User: The target is DNA-binding protein HU from the FCB group.

Target sequence: MTREELTRDIAARTGLSRREAGAAIEAALAIIEEALCRGDSVFLRGFGCFEPRPGLRRRARDPRGGGTMEIPSRTRPFFRPYDRLKEAVGRAMTEYIPSAFFHPGGPGIAKVSICGSFNDWNRDSDPMQRLPDGSWVAEIPLPAGRTFSYMFSVDGRLVPDPDPDVPRDDSGRSLRSL

Starting binder: DEFEPLIPLIRYYIEKLERRAARTGDPEEKRELEERIAFFRATLEFLRSPETSYEEKLAKKEEFYRTDAPRIREEVLQ

Predicted starting complex, target first:
């Protein structure tokens, strides 16, 4: 869901124009940011809070020599959901289906991974396993009743699924429906 | 476990055959696809059964890579 989609949905629920809803959302985000910059929290009853948190302390080389020293880390923004939100999301019934993906491989291929809408197009988080015949396989639990776009990263180059039975979207990305 | 990658490969092929069976208008082709699907489902049960010996699983794996895996690769590369 994008900000534009959120704006449209807010306008529909409230009777505000899309312009008014967009201005309200922009103001809310700016006010939250300003509060966090001051070191203040924003508490939203029944939902959660935005709060500033100290980052992890890290060690760095002491410029005076002789080892390391602890240095302060930057304050970072954090969202903490309250129990009502966590429970509502946790009660949403999602059936996960073990979904298999296959790449036939080829000469000289060292690494194949799968990336797509399910992992934010991360080329590293879902490596495929090489089979004795030089092909590659992965199994990924995916939510039922949804369609995902994906590609293979073959030694870092993105290619669509070569299987002719796999449909593609208008951008040439492969599609998997569950 | 050296059989773990074989299970996703067989599942992939079952899913591929199921998609073909759902799309075909030829009753004979559909029957043949359903028979192949049933065979590979039985293969999965055989490989996952705790009563199947290591040697039996190994023989099934070797047979699969000799006979079925080349077919899968060929069908994908068409």
């Amino acid at each position: 869901m994008t900000r534009e989609e959120l704006t449209r949905d807010i306008a529909a629920r409230t009777g505000l124009s899309r312009r008014e809803a967009g201005a309200a959302i922009e103001a809310a985000l700016a006010i939250i940011e300003e509060a966090l910059c001051r070191g203040d929290s924003v508490f939203l009853r029944g939902f959660g809070c935005f709060e500033p948190r100290p980052g992890l302390r890290r060690r760095a080389r002491d410029p005076r020599g002789g080892g390391t020293m602890e240095i302060p880390s930057r304050t970072r923004p954090f969202f903490r959901p309250y129990d009502r939100l966590k429970e509502a999301v946790g009660r949403a019934m999602t059936e996960y289906i073990p979904s298999a993906f296959f790449h036939p491989g080829g000469p000289g291929i060292a690494k194949v991974s799968i990336c797509g809408s399910f992992n934010d197009w991360n080329r590293d988080s879902d490596p495929m396993q090489r089979l004795p015949d030089g092909s590659w396989v992965a199994e990924i639990p995916l939510p039922a009743g949804r369609t995902f776009s994906y590609m293979f990263s073959v030694d870092g180059r993105l290619v669509p699924d070569p299987d002719p039975d796999v449909p593609r979207d208008d951008s040439g990305r492969s599609l998997r429906s569950l | 476990d050296e059989f773990e990658p074989l299970i996703p490969l067989i599942r992939y092929y079952i899913e591929k055959l199921e998609r073909r069976a759902a799309r075909t208008g030829d009753p004979e082709e559909k029957r043949e696809l359903e028979e192949r699907i049933a065979f590979f489902r039985a293969t999965l049960e055989f490989l996952r059964s705790p009563e199947t010996s290591y040697e039996e699983k190994l023989a099934k794996k070797e047979e699969f890579y000799r006979t079925d895996a080349p077919r899968i690769r060929e069908e994908v590369l068409q």

Model: All structures and binding outcomes here come from computational prediction, and none is measured.

User: Say we put K16H+R73H+V76I into the binder. Predicted gain, loss or no real change?

Model: A large predicted loss. In helix 1, H16 gives up the lysine's salt bridges to target D163 and D165. In helix 3, H73 trades a hydrogen bond to the target's P104 backbone for one to D133, and I76 keeps target F102 and D163 but loses P104 and P162. No single substitution can be blamed.

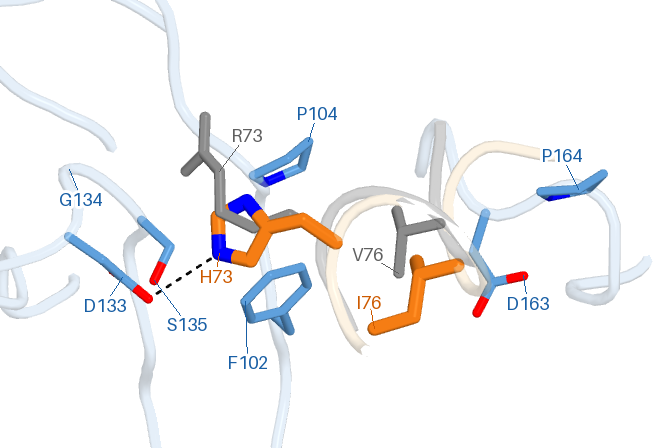
V76I and R73H near target F102, P104, D133 and D163, with old side chains gray, new ones orange and target residues blue. These views use one predicted model apiece and draw its polar contacts as dashes; the text goes by what most predictions agree on, which may be fewer bonds.

User: Would R19Q bind less well than the incumbent, our best design so far?

Model: Yes, far less well, by prediction. R19, in helix 1, sits near the like charge of target R176, while Q19 has no lasting contact. Binder R11 also slips off target A100. Removing a repulsion ought to help, so the contacts don't explain this well.

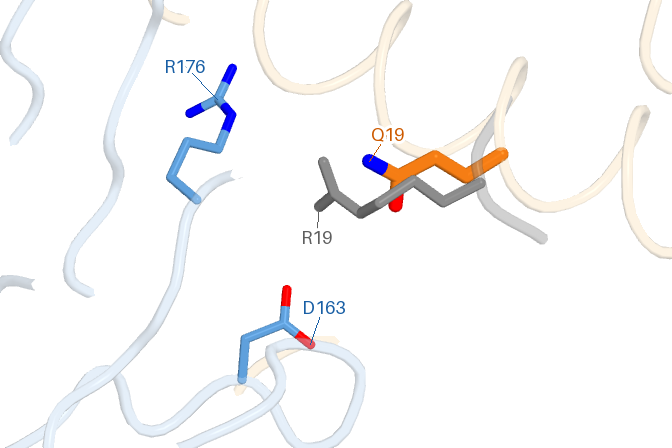
R19Q with target D163 and R176.

User: How should Q78W rank against the incumbent?

Model: Far below it in predicted binding. The binder's last residue goes from grazing target P164 to lying against P104 and P162 through P164. Meanwhile, binder R20, I72 and R73 lose their holds on target D165, F102 and the P104 backbone, respectively. The bulky ring may make room for itself at their expense.

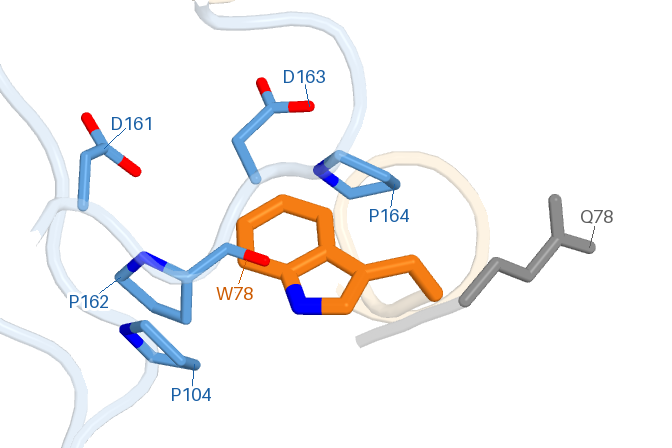
Q78W with target P104 and D161 through P164.

User: I only have budget for mutants that improve binding. Does A69N qualify?

Model: It doesn't; predicted binding falls sharply. Either residue at this helix 3 position only brushes target D133, yet binder R20, I72 and R73 lose the same contacts as with Q78W. Asparagine suits helices less than alanine does, which may unsettle the fit.

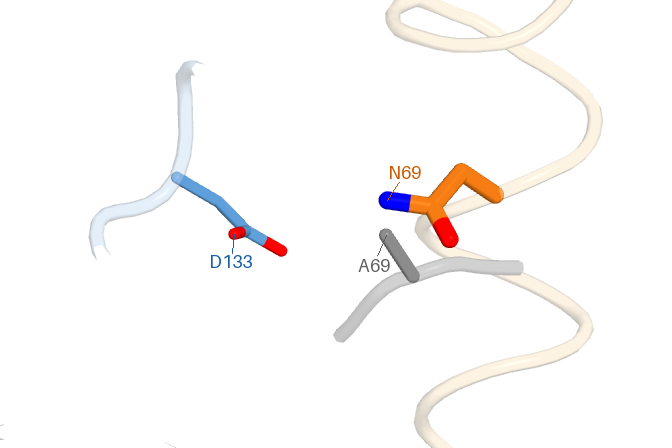
A69N beside target D133.

User: Suppose we make E15D+R41K+L77A. Gain, loss or neither?

Model: No real change is predicted. The shorter D15 loses the salt bridge to target R176, and A77 no longer reaches target P104. Position 41, in helix 2, makes no stable contact either way. Both lost contacts look dispensable, though a new salt bridge from binder R73 to target D133 may compensate.

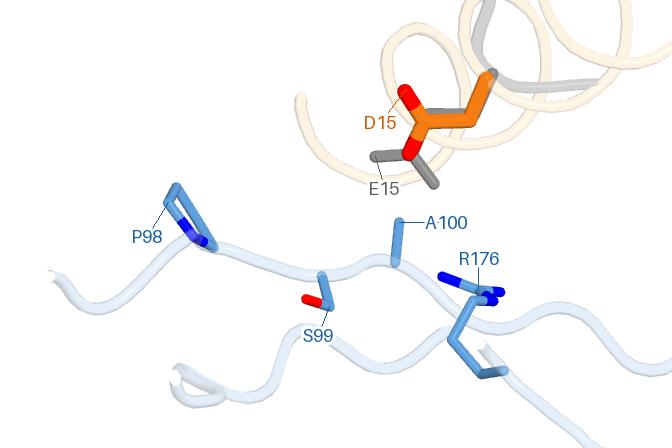
E15D with target P98, S99, A100 and R176.

User: Would I72T bind less well than the incumbent?

Model: Yes, it is expected to bind much less well. I72, in helix 3, rests on target F102, and the smaller, polar threonine loses that contact. Binder R11 and Y12 also leave target A100, and Y12 leaves F101. The isoleucine may help seat both helices on this hydrophobic strand.

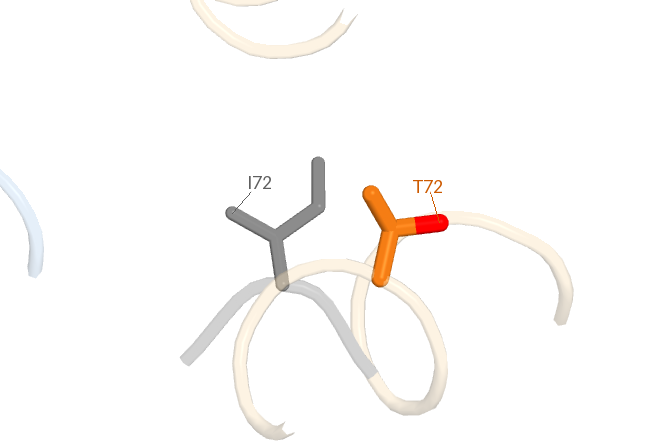
I72T, with the old binder overlaid on the new pose and no target residue near enough to draw.

User: Where does L77M rank?

Model: Level with the incumbent in the predictions. Methionine leans on target P104 just as leucine does, so this end of helix 3 seems undemanding. The starting design remains the incumbent.

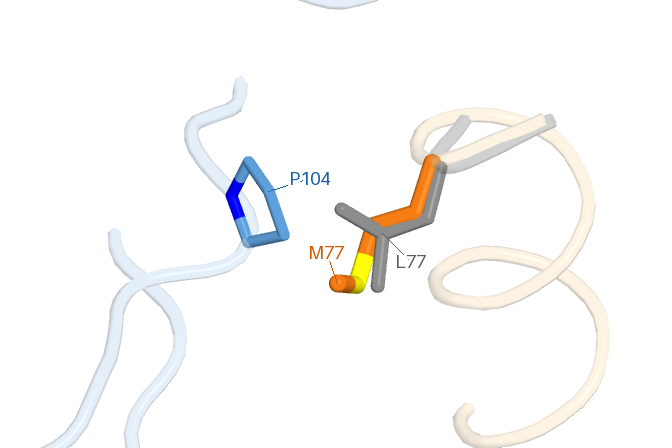
L77M beside target P104.

User: Does Y12W earn a place in my budget?

Model: It does; predicted binding goes up. Both rings, projecting from helix 1, cover target A100, F101 and F102. Tryptophan gives up the tyrosine's hydrogen bond to target D163, and binder P8 and R11 lose touch with target V137 and A100, respectively. The broader ring probably repays this by burying more hydrophobic surface. This mutant becomes the incumbent.

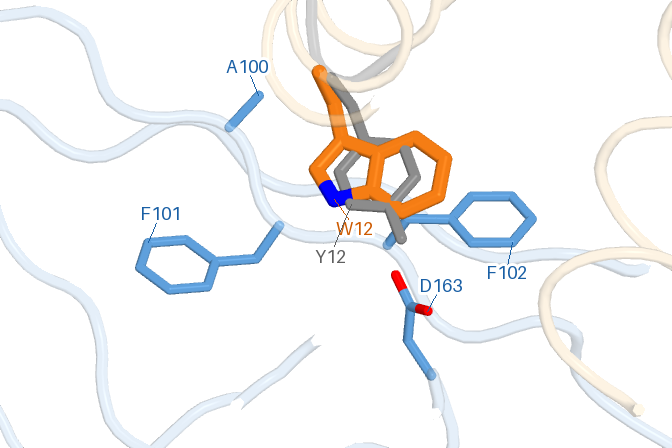
Y12W with target A100, F101, F102 and D163.

User: Say we add I7A+E15D+Y65F. Gain, loss or no change?

Model: A predicted gain, and all three are carried forward. Position 7 stays out of the interface, D15 drops the salt bridge to target R176, and F65, in helix 3, keeps the tyrosine's contacts with target L131, P132 and D133. Shedding a hydroxyl may suit that partly nonpolar patch, and alanine favors helices, but the credit can't be assigned.

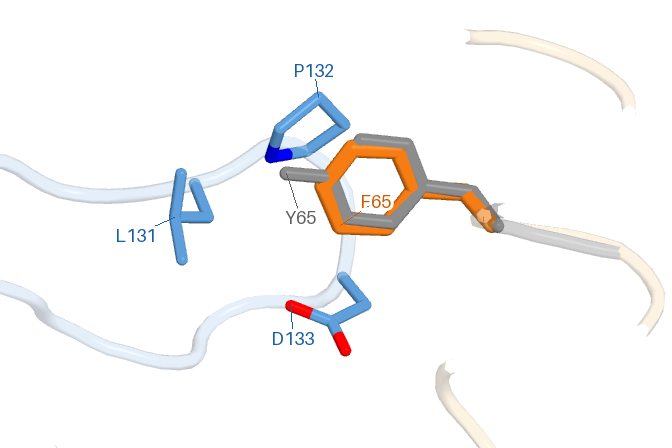
Y65F with target L131, P132 and D133.

User: Would W12Y bind less well than this incumbent?

Model: Yes, less well in the model. Tyrosine still covers target A100 through F102 and restores the hydrogen bond to D163, while binder R11 regains target A100. Tryptophan thus wins in both backgrounds, suggesting that ring area matters more here than that bond.

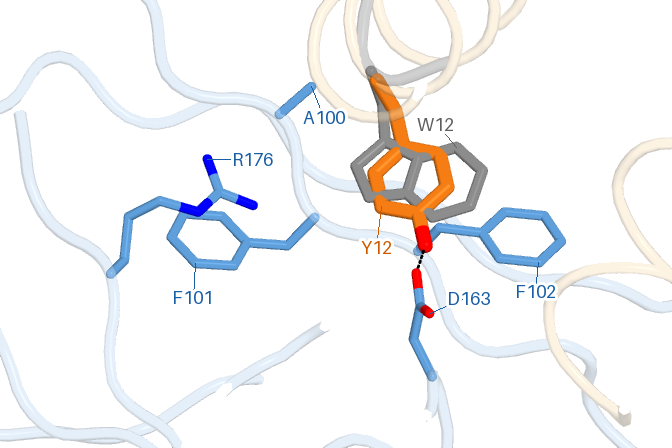
W12Y with target A100, F101, F102, D163 and R176.

User: How does P8E rank?

Model: Far below the incumbent, as predicted binding goes. P8, in helix 1, rests against target E139. The mutant has no reliably modelled pose, so its contacts are unknown, but setting one carboxylate beside another plausibly causes repulsion.

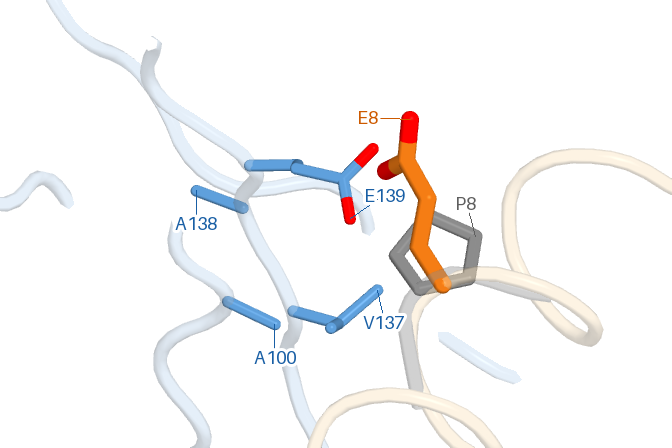
P8E overlaid on the incumbent's pose, with target A100, V137, A138 and E139.

User: Is R73N worth paying for as an improvement?

Model: No; predicted binding goes down. R73 lies against target P104 and hydrogen-bonds to its backbone, whereas the shorter asparagine bonds to target D133 instead. H73 makes a similar trade, so arginine's reach to P104 appears to be worth more.

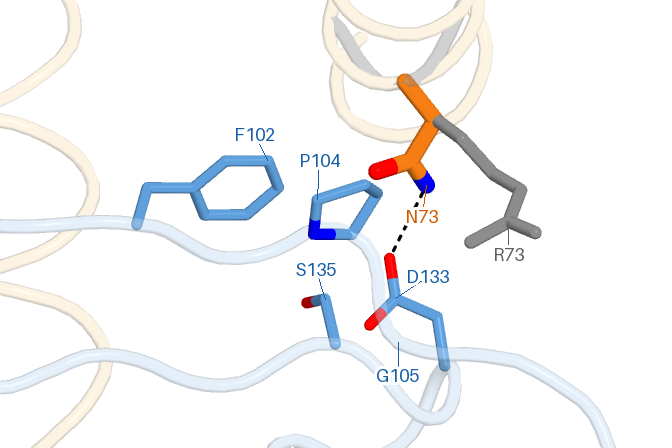
R73N with target F102, P104, G105, D133 and S135.

User: Say we introduce K16R. Gain, loss or neither?

Model: No real change in predicted binding, so K16 stays. Arginine preserves both salt bridges to target D163 and D165 and adds some packing against them. A long, positively charged side chain seems to be enough for this acidic loop.

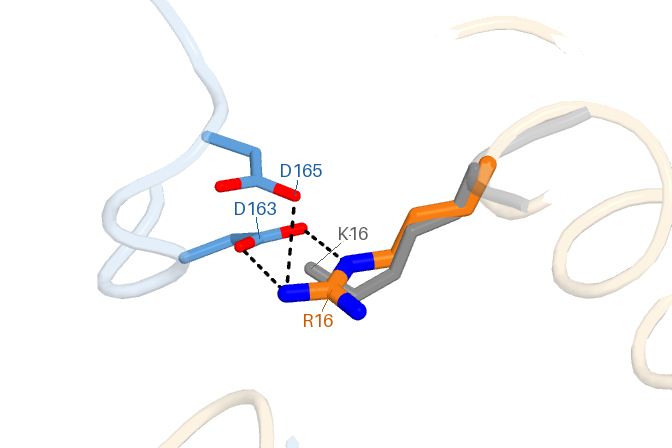
K16R with target D163 and D165.

User: Would L9G+R23K+L77I bind less well than the incumbent?

Model: Yes, the prediction is far worse, with no trustworthy pose. In the incumbent, L9 nestles against target F102 and L131, R23 pairs with target D165, and L77 touches target P104. Glycine removes a hydrophobic side chain and can loosen helix 1, making it the likeliest cause, but it isn't tested alone.

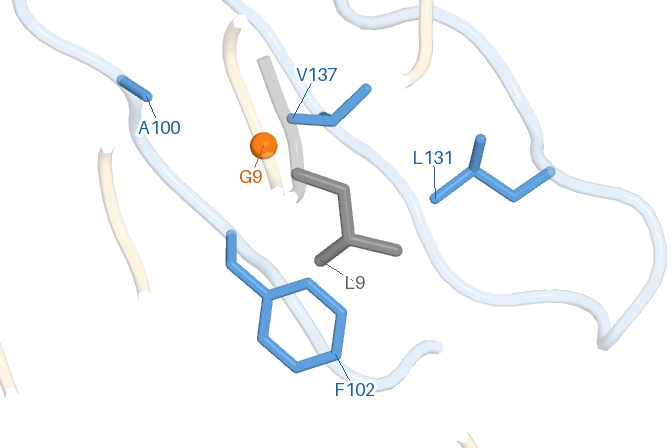
L9G overlaid on the incumbent's pose, with target A100, F102, L131 and V137.

User: How should P8I be ranked?

Model: Far above the incumbent in predicted binding, and it takes over. Where proline touches only target E139, isoleucine spans V137, A138 and E139. Binder L9 also gains target V137, and R19 hydrogen-bonds to the target's S177 backbone, although binder I72 leaves target F102. This strand seems to reward a larger nonpolar side chain, which would also fit glutamate's poor showing.

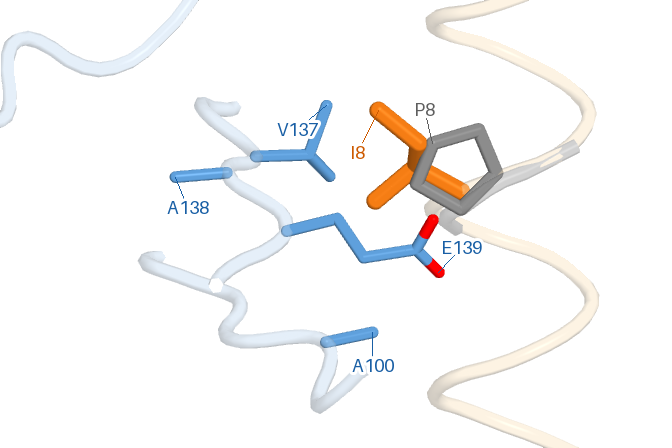
P8I with target A100, V137, A138 and E139.

User: Which design is best overall?

Model: The one carrying I7A+P8I+Y12W+E15D+Y65F. It is predicted to bind far better than the start, with a confidently modelled interface.

Final binder: DEFEPLAILIRWYIDKLERRAARTGDPEEKRELEERIAFFRATLEFLRSPETSYEEKLAKKEEFFRTDAPRIREEVLQ

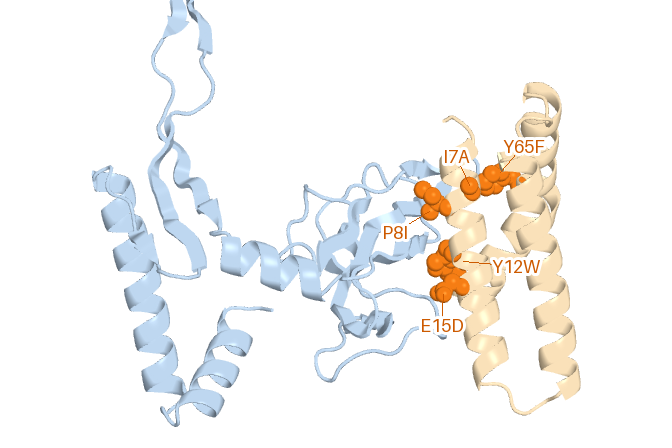
The final complex, with the target pale blue, the binder pale orange and side chains that differ from the start as orange spheres.

User: What does this target want from a binder?

Model: The predictions favor a hydrophobic stripe on helix 1: isoleucine at 8 against target V137 through E139, leucine at 9 against F102 and L131, and tryptophan at 12 over A100 through F102. Around it, they favor positive charge, with R11 facing target E139 and K16, R20 and R23 facing the acidic D163/D165 loop. Arginine serves equally at 16, and R19 is worth keeping despite nearby target R176.

On helix 3, they favor a long arginine at 73 reaching target P104. The best design also sets F65 against target L131 through D133 and V76 against F102 and P104, though neither is tested alone. Position 77 appears tolerant, and the salt bridge from 15 looks expendable.

They disfavor an acid at 8, glutamine at 19, asparagine at 69 or 73, threonine at 72, tryptophan at 78 and probably glycine at 9. An added contact is no guarantee of better predicted binding, especially when others are lost to make it.